User: Which surface of the target does this 94-residue minibinder cover? The target is a putative pterin-4-alpha-carbinolamine dehydratase from Pseudomonadota.

Target sequence: MSDSFCDLAGQTCVPCEGGIAALTAAEAKALMPQLHQDWELADDASYIERDFRFKGFAKAVYTTNAACFLADQQNHHPDIRMGWGYCTVRFCTHAVNGLSDNDFICAAKLDAIVGN

Starting binder: SPDTREVSVIILIEQSDGVNVLFEVTLRVDGDTATVIDVKPSRPVKNVKASVEKLESRDPNRLRFEVTATATDPNGVEVERKQRLIVERRKHHQ

Computed backbone of the complex, before any changes:
Amino acid sequence: MSDSFCDLAGQTCVPCEGGIAALTAAEAKALMPQLHQDWELADDASYIERDFRFKGFAKAVYTTNAACFLADQQNHHPDIRMGWGYCTVRFCTHAVNGLSDNDFICAAKLDAIVGN
Amino acid sequence: SPDTREVSVIILIEQSDGVNVLFEVTLRVDGDTATVIDVKPSRPVKNVKASVEKLESRDPNRLRFEVTATATDPNGVEVERKQRLIVERRKHHQ
């Protein structure tokens, strides 16, 4: 039992059909501190994004694969761009045209996988 | 007055007593620059400083900022927390 402020990484994504509403901007802003500091929130609260930087290509591939594996586990998928030296992971929830708890849960799980 | 907008981020500082203090840092964004114009804690605290840095963006339609807050916890230890924000460049509405 954790009494942590919000233990996002320990939660499980829930299908958005059946009543999950988009987070308000205030709600999304309040969740950001639970994520790694490199996560960025769009000012209209439509997505969150982390730009991983590396020296080389292999770590970008490793990060991409970790995000893919996590996304399939949670049945919640990001948009990913990657290349030599970078991997950019963006979460949003199309079903609510914005952000849901799932975006934050998956971001926190990715943080735990890649470590800080 | 130029086309400007105010945007904010929330930075969390966990105090040594386990009580979180949230700082809402408000920026004024004017063109490609941002300045910190306000820092509001969720409860009374002292010695809070905030700054903002523009980050490079590969998307010409987006501005990226990193806001840094420094505060002193109740044990006198300075802590530094960062929060990033993406601001879409304003397209003029109709």

Model: It covers a helical patch around target Lys29 and Pro33, the loop from Gln37 to Trp39, and strands bearing Glu40, Tyr47 and Glu49, with Asp43 in a connecting loop. All structures and binding changes here are computed, and none is verified by experiment. Each variant is built on, and compared with, the best design so far, the incumbent.

User: What does binder Glu88 to His do?

Model: The modelled interaction gets much stronger, and His88 is carried forward. Glutamate hydrogen-bonds to target Tyr47. Histidine keeps that bond, rests against the tyrosine and adds a hydrogen bond to target Asp43. Removing a negative charge near that aspartate probably helps too.

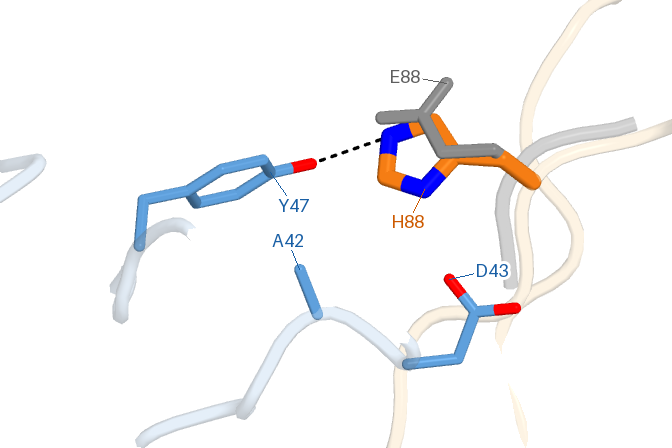
Binder Glu88 to His beside target Ala42, Asp43 and Tyr47, with the old side chain gray, the new one orange and target residues blue. Here and below, any dashes link polar atoms that lie close in one sampled model; the text goes by what most predictions agree on, which may be fewer bonds.

User: And Arg58 to Tyr, in a binder loop?

Model: This weakens the modelled interaction, so Arg58 stays. Arginine forms a salt bridge with target Asp51, although it lies near the positive Arg53. Tyrosine instead leans on and hydrogen-bonds to target Arg81, apparently a poorer arrangement.

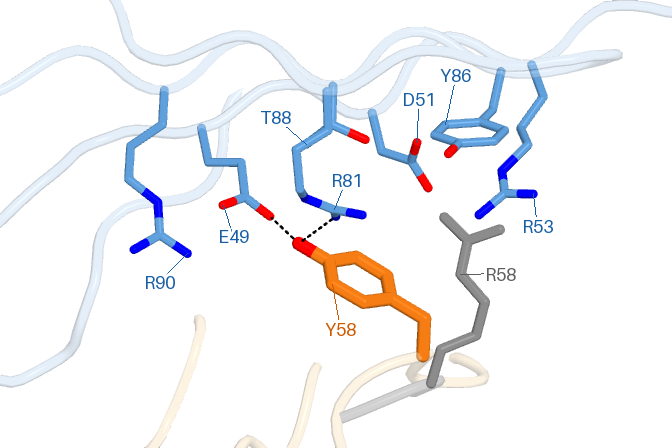
Binder Arg58 to Tyr among target Asp51, Arg53, Arg81 and Tyr86.

User: What about Leu12 to Gln, on the binder's first strand?

Model: The modelled interaction is stronger, and Gln12 joins the incumbent. Both side chains sit against target Pro33, while binder Arg58 loses its salt bridge to target Asp51, so the contacts do not explain the gain.

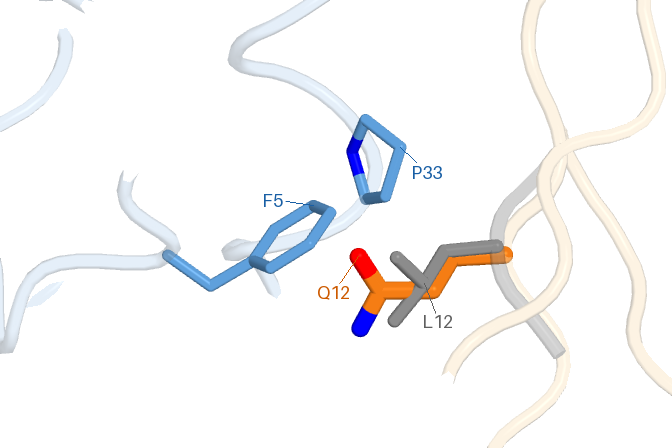
Binder Leu12 to Gln near target Phe5 and Pro33.

User: Suppose binder Arg84 to Tyr comes with His88 to Asn?

Model: The modelled interaction becomes much weaker, and neither is kept. The binder can no longer be placed reliably. Tyrosine cannot reproduce Arg84's salt bridge to target Asp38, and asparagine lacks the ring that His88 lays against target Tyr47. Either loss could be responsible.

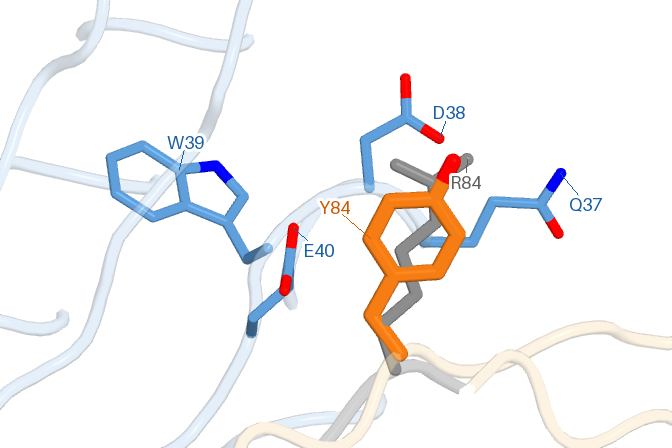
Binder Arg84 to Tyr, overlaid on the incumbent's pose, near target Asp38 and Glu40.

User: How does binder Asn20 to Pro fare?

Model: It gives a far weaker modelled interaction, with no dependable binding position. Asn20 has no lasting target contact, but it lies in the second strand. Proline lacks a backbone amide hydrogen and restricts backbone shape, so it may distort the binder's sheet.

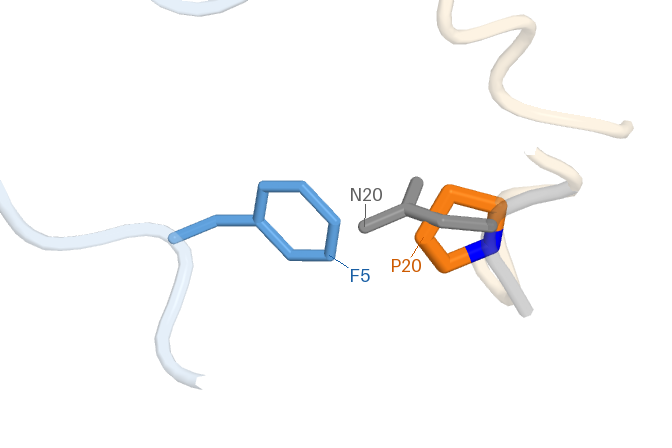
Binder Asn20 to Pro, overlaid on the incumbent's pose, with target Phe5.

User: And binder Ser8 to Thr with Arg58 to Trp?

Model: Together they weaken the modelled interaction, and the incumbent stands. Ser8's hydrogen bond to target Lys29 gives way to one involving backbone. Tryptophan lies against target Arg81 and removes a positive charge near target Arg53 and Arg81, yet that apparent relief brings no net benefit. The two effects cannot be separated.

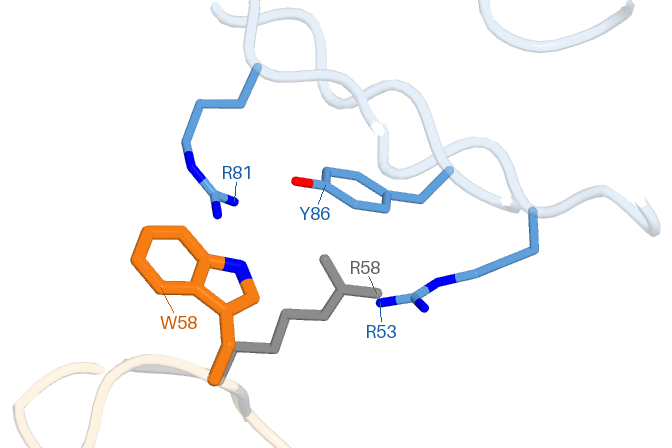
Binder Arg58 to Trp beside target Arg53, Arg81 and Tyr86.

User: What about binder Glu53 to Thr plus Ala69 to Leu?

Model: The modelled interaction strengthens, and both mutations are carried forward. These positions, on the fourth and fifth strands, have no persistent target contact before or after. Threonine and leucine may suit the sheet better, but that is an inference, and neither earns individual credit.

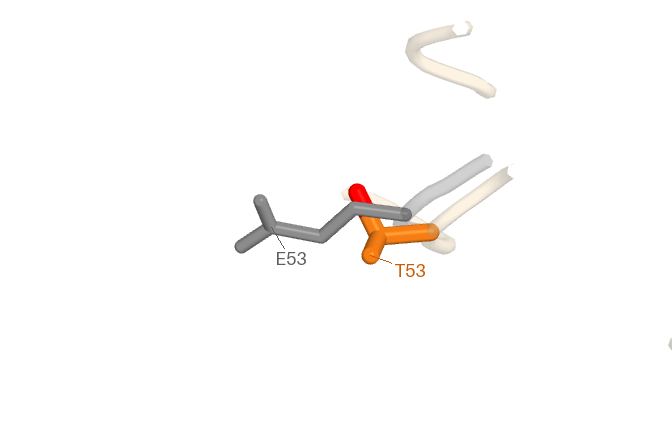
Binder Glu53 to Thr, with no target residue close enough to draw.

User: What happens with binder Ser8 to Leu and His88 to Lys?

Model: A much weaker modelled interaction results, and the binder's placement is uncertain. Leucine has no hydroxyl to offer target Lys29, and lysine has no ring to set against target Tyr47. Either change, or both, may matter.

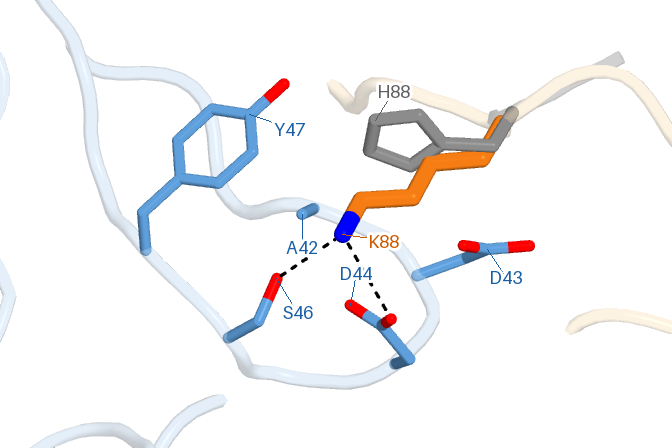
Binder His88 to Lys near target Asp43, Asp44 and Tyr47.

User: And Gln83 to Phe, on the binder's sixth strand?

Model: The modelled interaction weakens sharply, leaving no trustworthy pose. Glutamine touches target Met32 and hydrogen-bonds to the backbone of Trp39. Phenylalanine might suit methionine, but its side chain cannot make that bond and may be too bulky here.

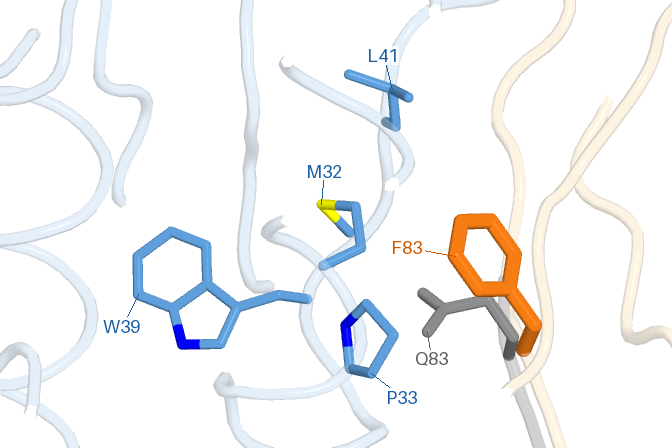
Binder Gln83 to Phe among target Met32, Pro33, Trp39 and Leu41.

User: What about Leu85 to Phe on the same strand?

Model: It makes the modelled interaction much weaker. Both residues only graze target Glu40 and Leu41, so the contacts offer no clear reason.

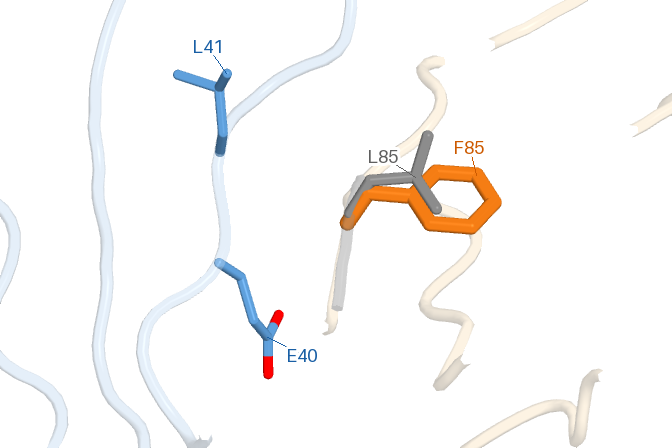
Binder Leu85 to Phe beside target Glu40 and Leu41.

User: How about Arg62 to Phe, on the binder's fifth strand?

Model: The modelled interaction is far weaker. Arginine hydrogen-bonds to target Tyr47 and forms a salt bridge with Glu49, despite the target's nearby Arg90. Phenylalanine merely brushes Tyr47, and binder His88 also loses its hydrogen bond to that tyrosine. Binder Arg58 gains contact with target Tyr86, which seems too little to replace this polar network.

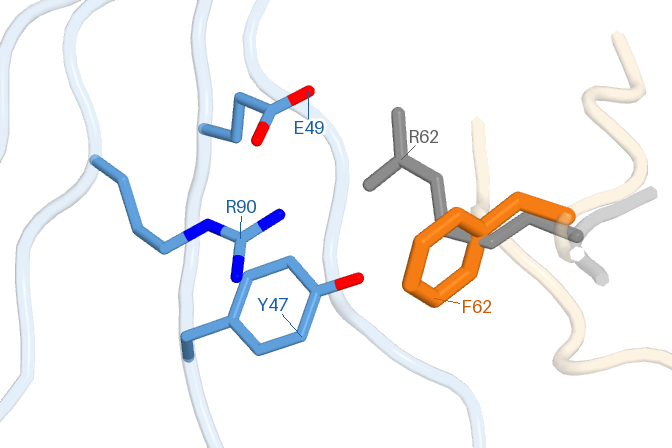
Binder Arg62 to Phe near target Tyr47, Glu49 and Arg90.

User: What does binder His88 to Arg do alone?

Model: It greatly weakens the modelled interaction, and no reliable complex emerges. Histidine both nestles against target Tyr47 and hydrogen-bonds to it, with a backbone hydrogen bond to Asp43 as well. A positive charge might look attractive near that aspartate, but the compact ring's fit appears to matter more.

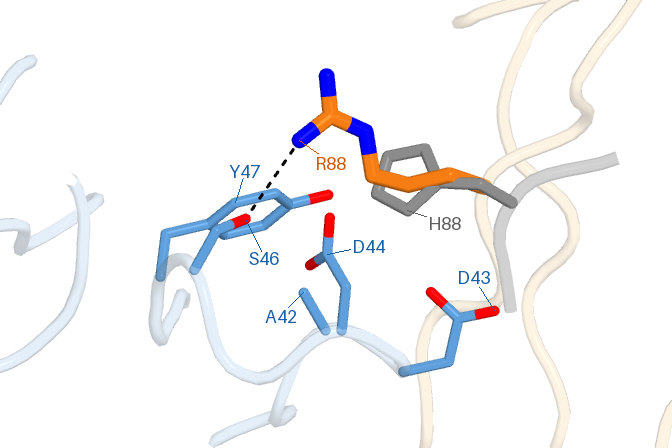
Binder His88 to Arg near target Asp43, Asp44 and Tyr47.

User: And binder Ile10 to Trp with Arg58 to Asp?

Model: The pair leaves the modelled interaction much weaker. Ile10 rests on target Lys29 and Pro33, whereas tryptophan covers Ala26, Lys29 and Ala30. Aspartate gives up Arg58's bonds to target Asp51 and Thr88 and scarcely reaches Arg81. Binder Glu66 also ends up near the like-charged target Asp38. Altered helix packing and poorer charge matching could both contribute.

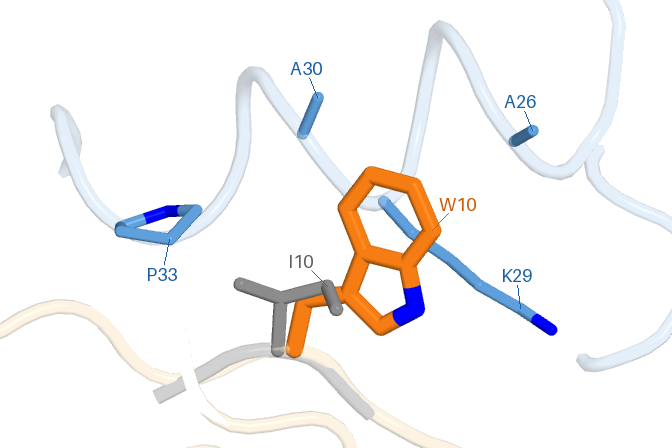
Binder Ile10 to Trp beside target Ala26, Lys29, Ala30 and Pro33.

User: What about binder Arg62 to Pro with Leu85 to Tyr?

Model: The modelled interaction gets much weaker, and the binder shifts. Proline loses arginine's bonds to target Tyr47 and Glu49 and may disturb its strand. Position 85 now skims target Phe5 and Cys6 instead of Glu40 and Leu41. Binder Gln83 loses its bond to target Trp39, and binder Val87 leaves target Asp43. Neither mutation can be singled out for the shift.

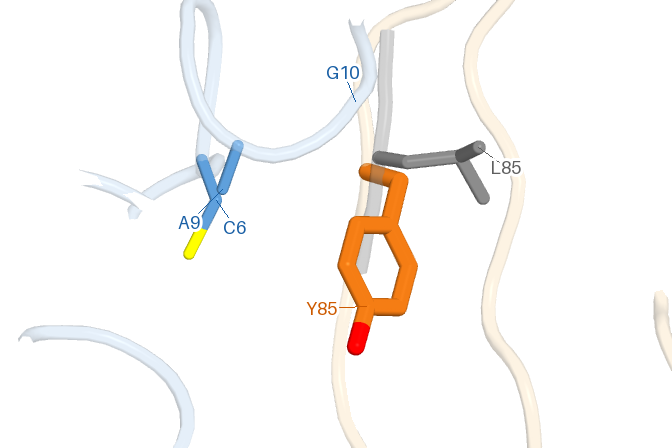
Binder Leu85 to Tyr, with the old binder overlaid on the new pose, near target Cys6, Ala9 and Gly10.

User: How does binder Arg64 to Ala turn out?

Model: The modelled interaction is much weaker, with no well-defined docking position. Alanine removes the fifth strand's salt bridge to target Glu40. That pairing seems to outweigh any repulsion between binder Arg64 and target Arg53.

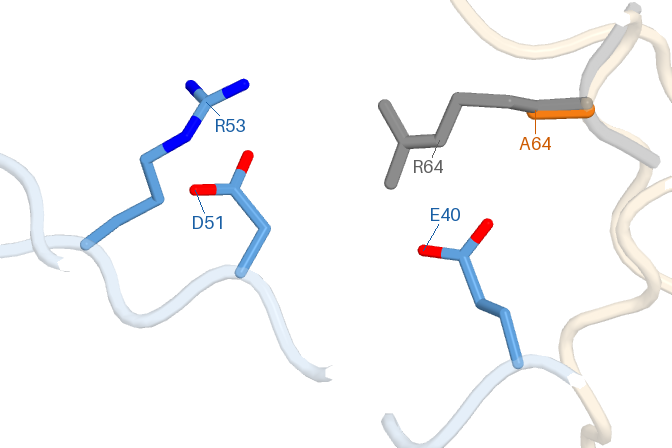
Binder Arg64 to Ala, overlaid on the incumbent's pose, near target Glu40, Asp51 and Arg53.

User: And binder Arg62 to His with His88 to Asn?

Model: This combination weakens the modelled interaction greatly. His62 keeps a hydrogen bond to target Tyr47 but lacks the salt bridge to Glu49. Asn88 makes only glancing contact with target Asp43, Asp44 and Tyr47. Although binder Arg58 picks up target Tyr86, the losses at the two mutated positions plausibly dominate, in unknown shares.

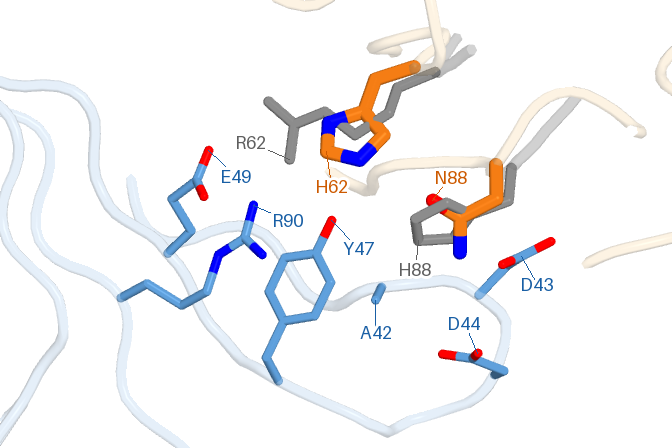
Binder Arg62 to His and His88 to Asn around target Asp43, Tyr47 and Glu49.

User: What of binder Ser8 to Gln with Gln83 to Ile?

Model: The modelled interaction comes out far weaker, without a credible pose. The longer residue at position 8 may disrupt the hydrogen bond to target Lys29, and isoleucine's side chain cannot bond to the backbone of target Trp39. Their separate effects are unresolved.

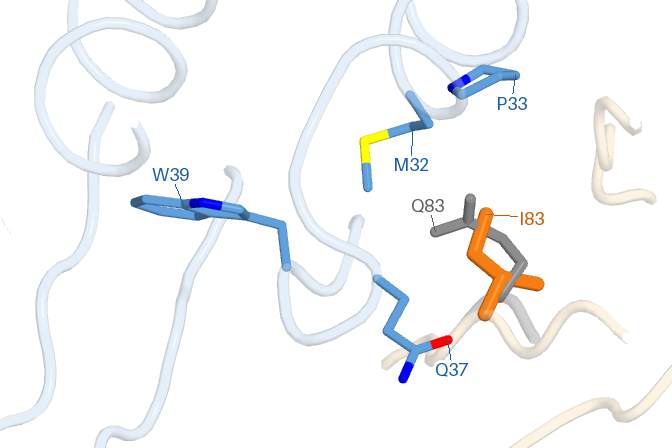
Binder Gln83 to Ile among target Met32, Pro33, Gln37 and Trp39.

User: And binder Gln12 to Met?

Model: Methionine makes the modelled interaction much weaker, so Gln12 stays. It keeps the contact with target Pro33 and adds one with Phe5, which does not explain the decline. Since leucine also trails glutamine, this position may prefer a polar side chain.

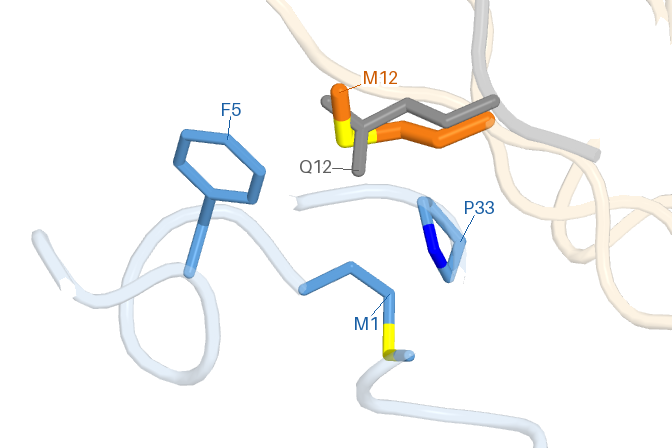
Binder Gln12 to Met near target Met1, Phe5 and Pro33.

User: Which design ranks best overall?

Model: It is the incumbent carrying Leu12 to Gln, Glu53 to Thr, Ala69 to Leu and Glu88 to His. Its modelled interaction is much stronger than the starting design's, and its interface is predicted with confidence.

Final binder: SPDTREVSVIIQIEQSDGVNVLFEVTLRVDGDTATVIDVKPSRPVKNVKASVTKLESRDPNRLRFEVTLTATDPNGVEVERKQRLIVHRRKHHQ

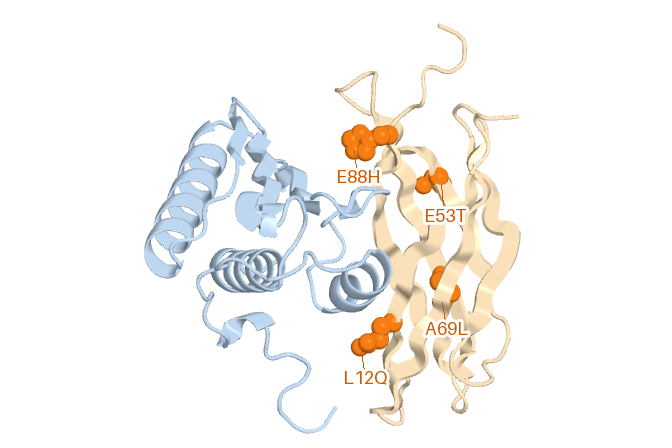
The whole final complex, with the target pale blue, the binder pale orange and side chains that differ from the start as orange spheres.

User: What does this target want from a binder?

Model: The predictions favor a strand paired with the target's backbone, as binder Ile86 pairs with target Leu41 and Asp43, surrounded by well-fitted polar side chains. Single mutations support histidine at binder position 88 for target Tyr47 and Asp43, arginines at 62 and 64 for target Glu49 and Glu40, and glutamine at 83 for the backbone of target Trp39. Binder Arg5 and Arg84 add salt bridges to target Asp43 and Asp38, though neither is varied alone, and arginine outranks tyrosine at binder position 58.

Against the target helix, the predictions favor binder Gln12 over leucine or methionine. Small, polar Ser8 and aliphatic Ile10 accompany it, on less direct evidence. The predictions argue against proline within binder strands, an aromatic ring at position 85, a long positive side chain at 88, and trading hydrogen bonds or salt bridges for hydrophobic bulk.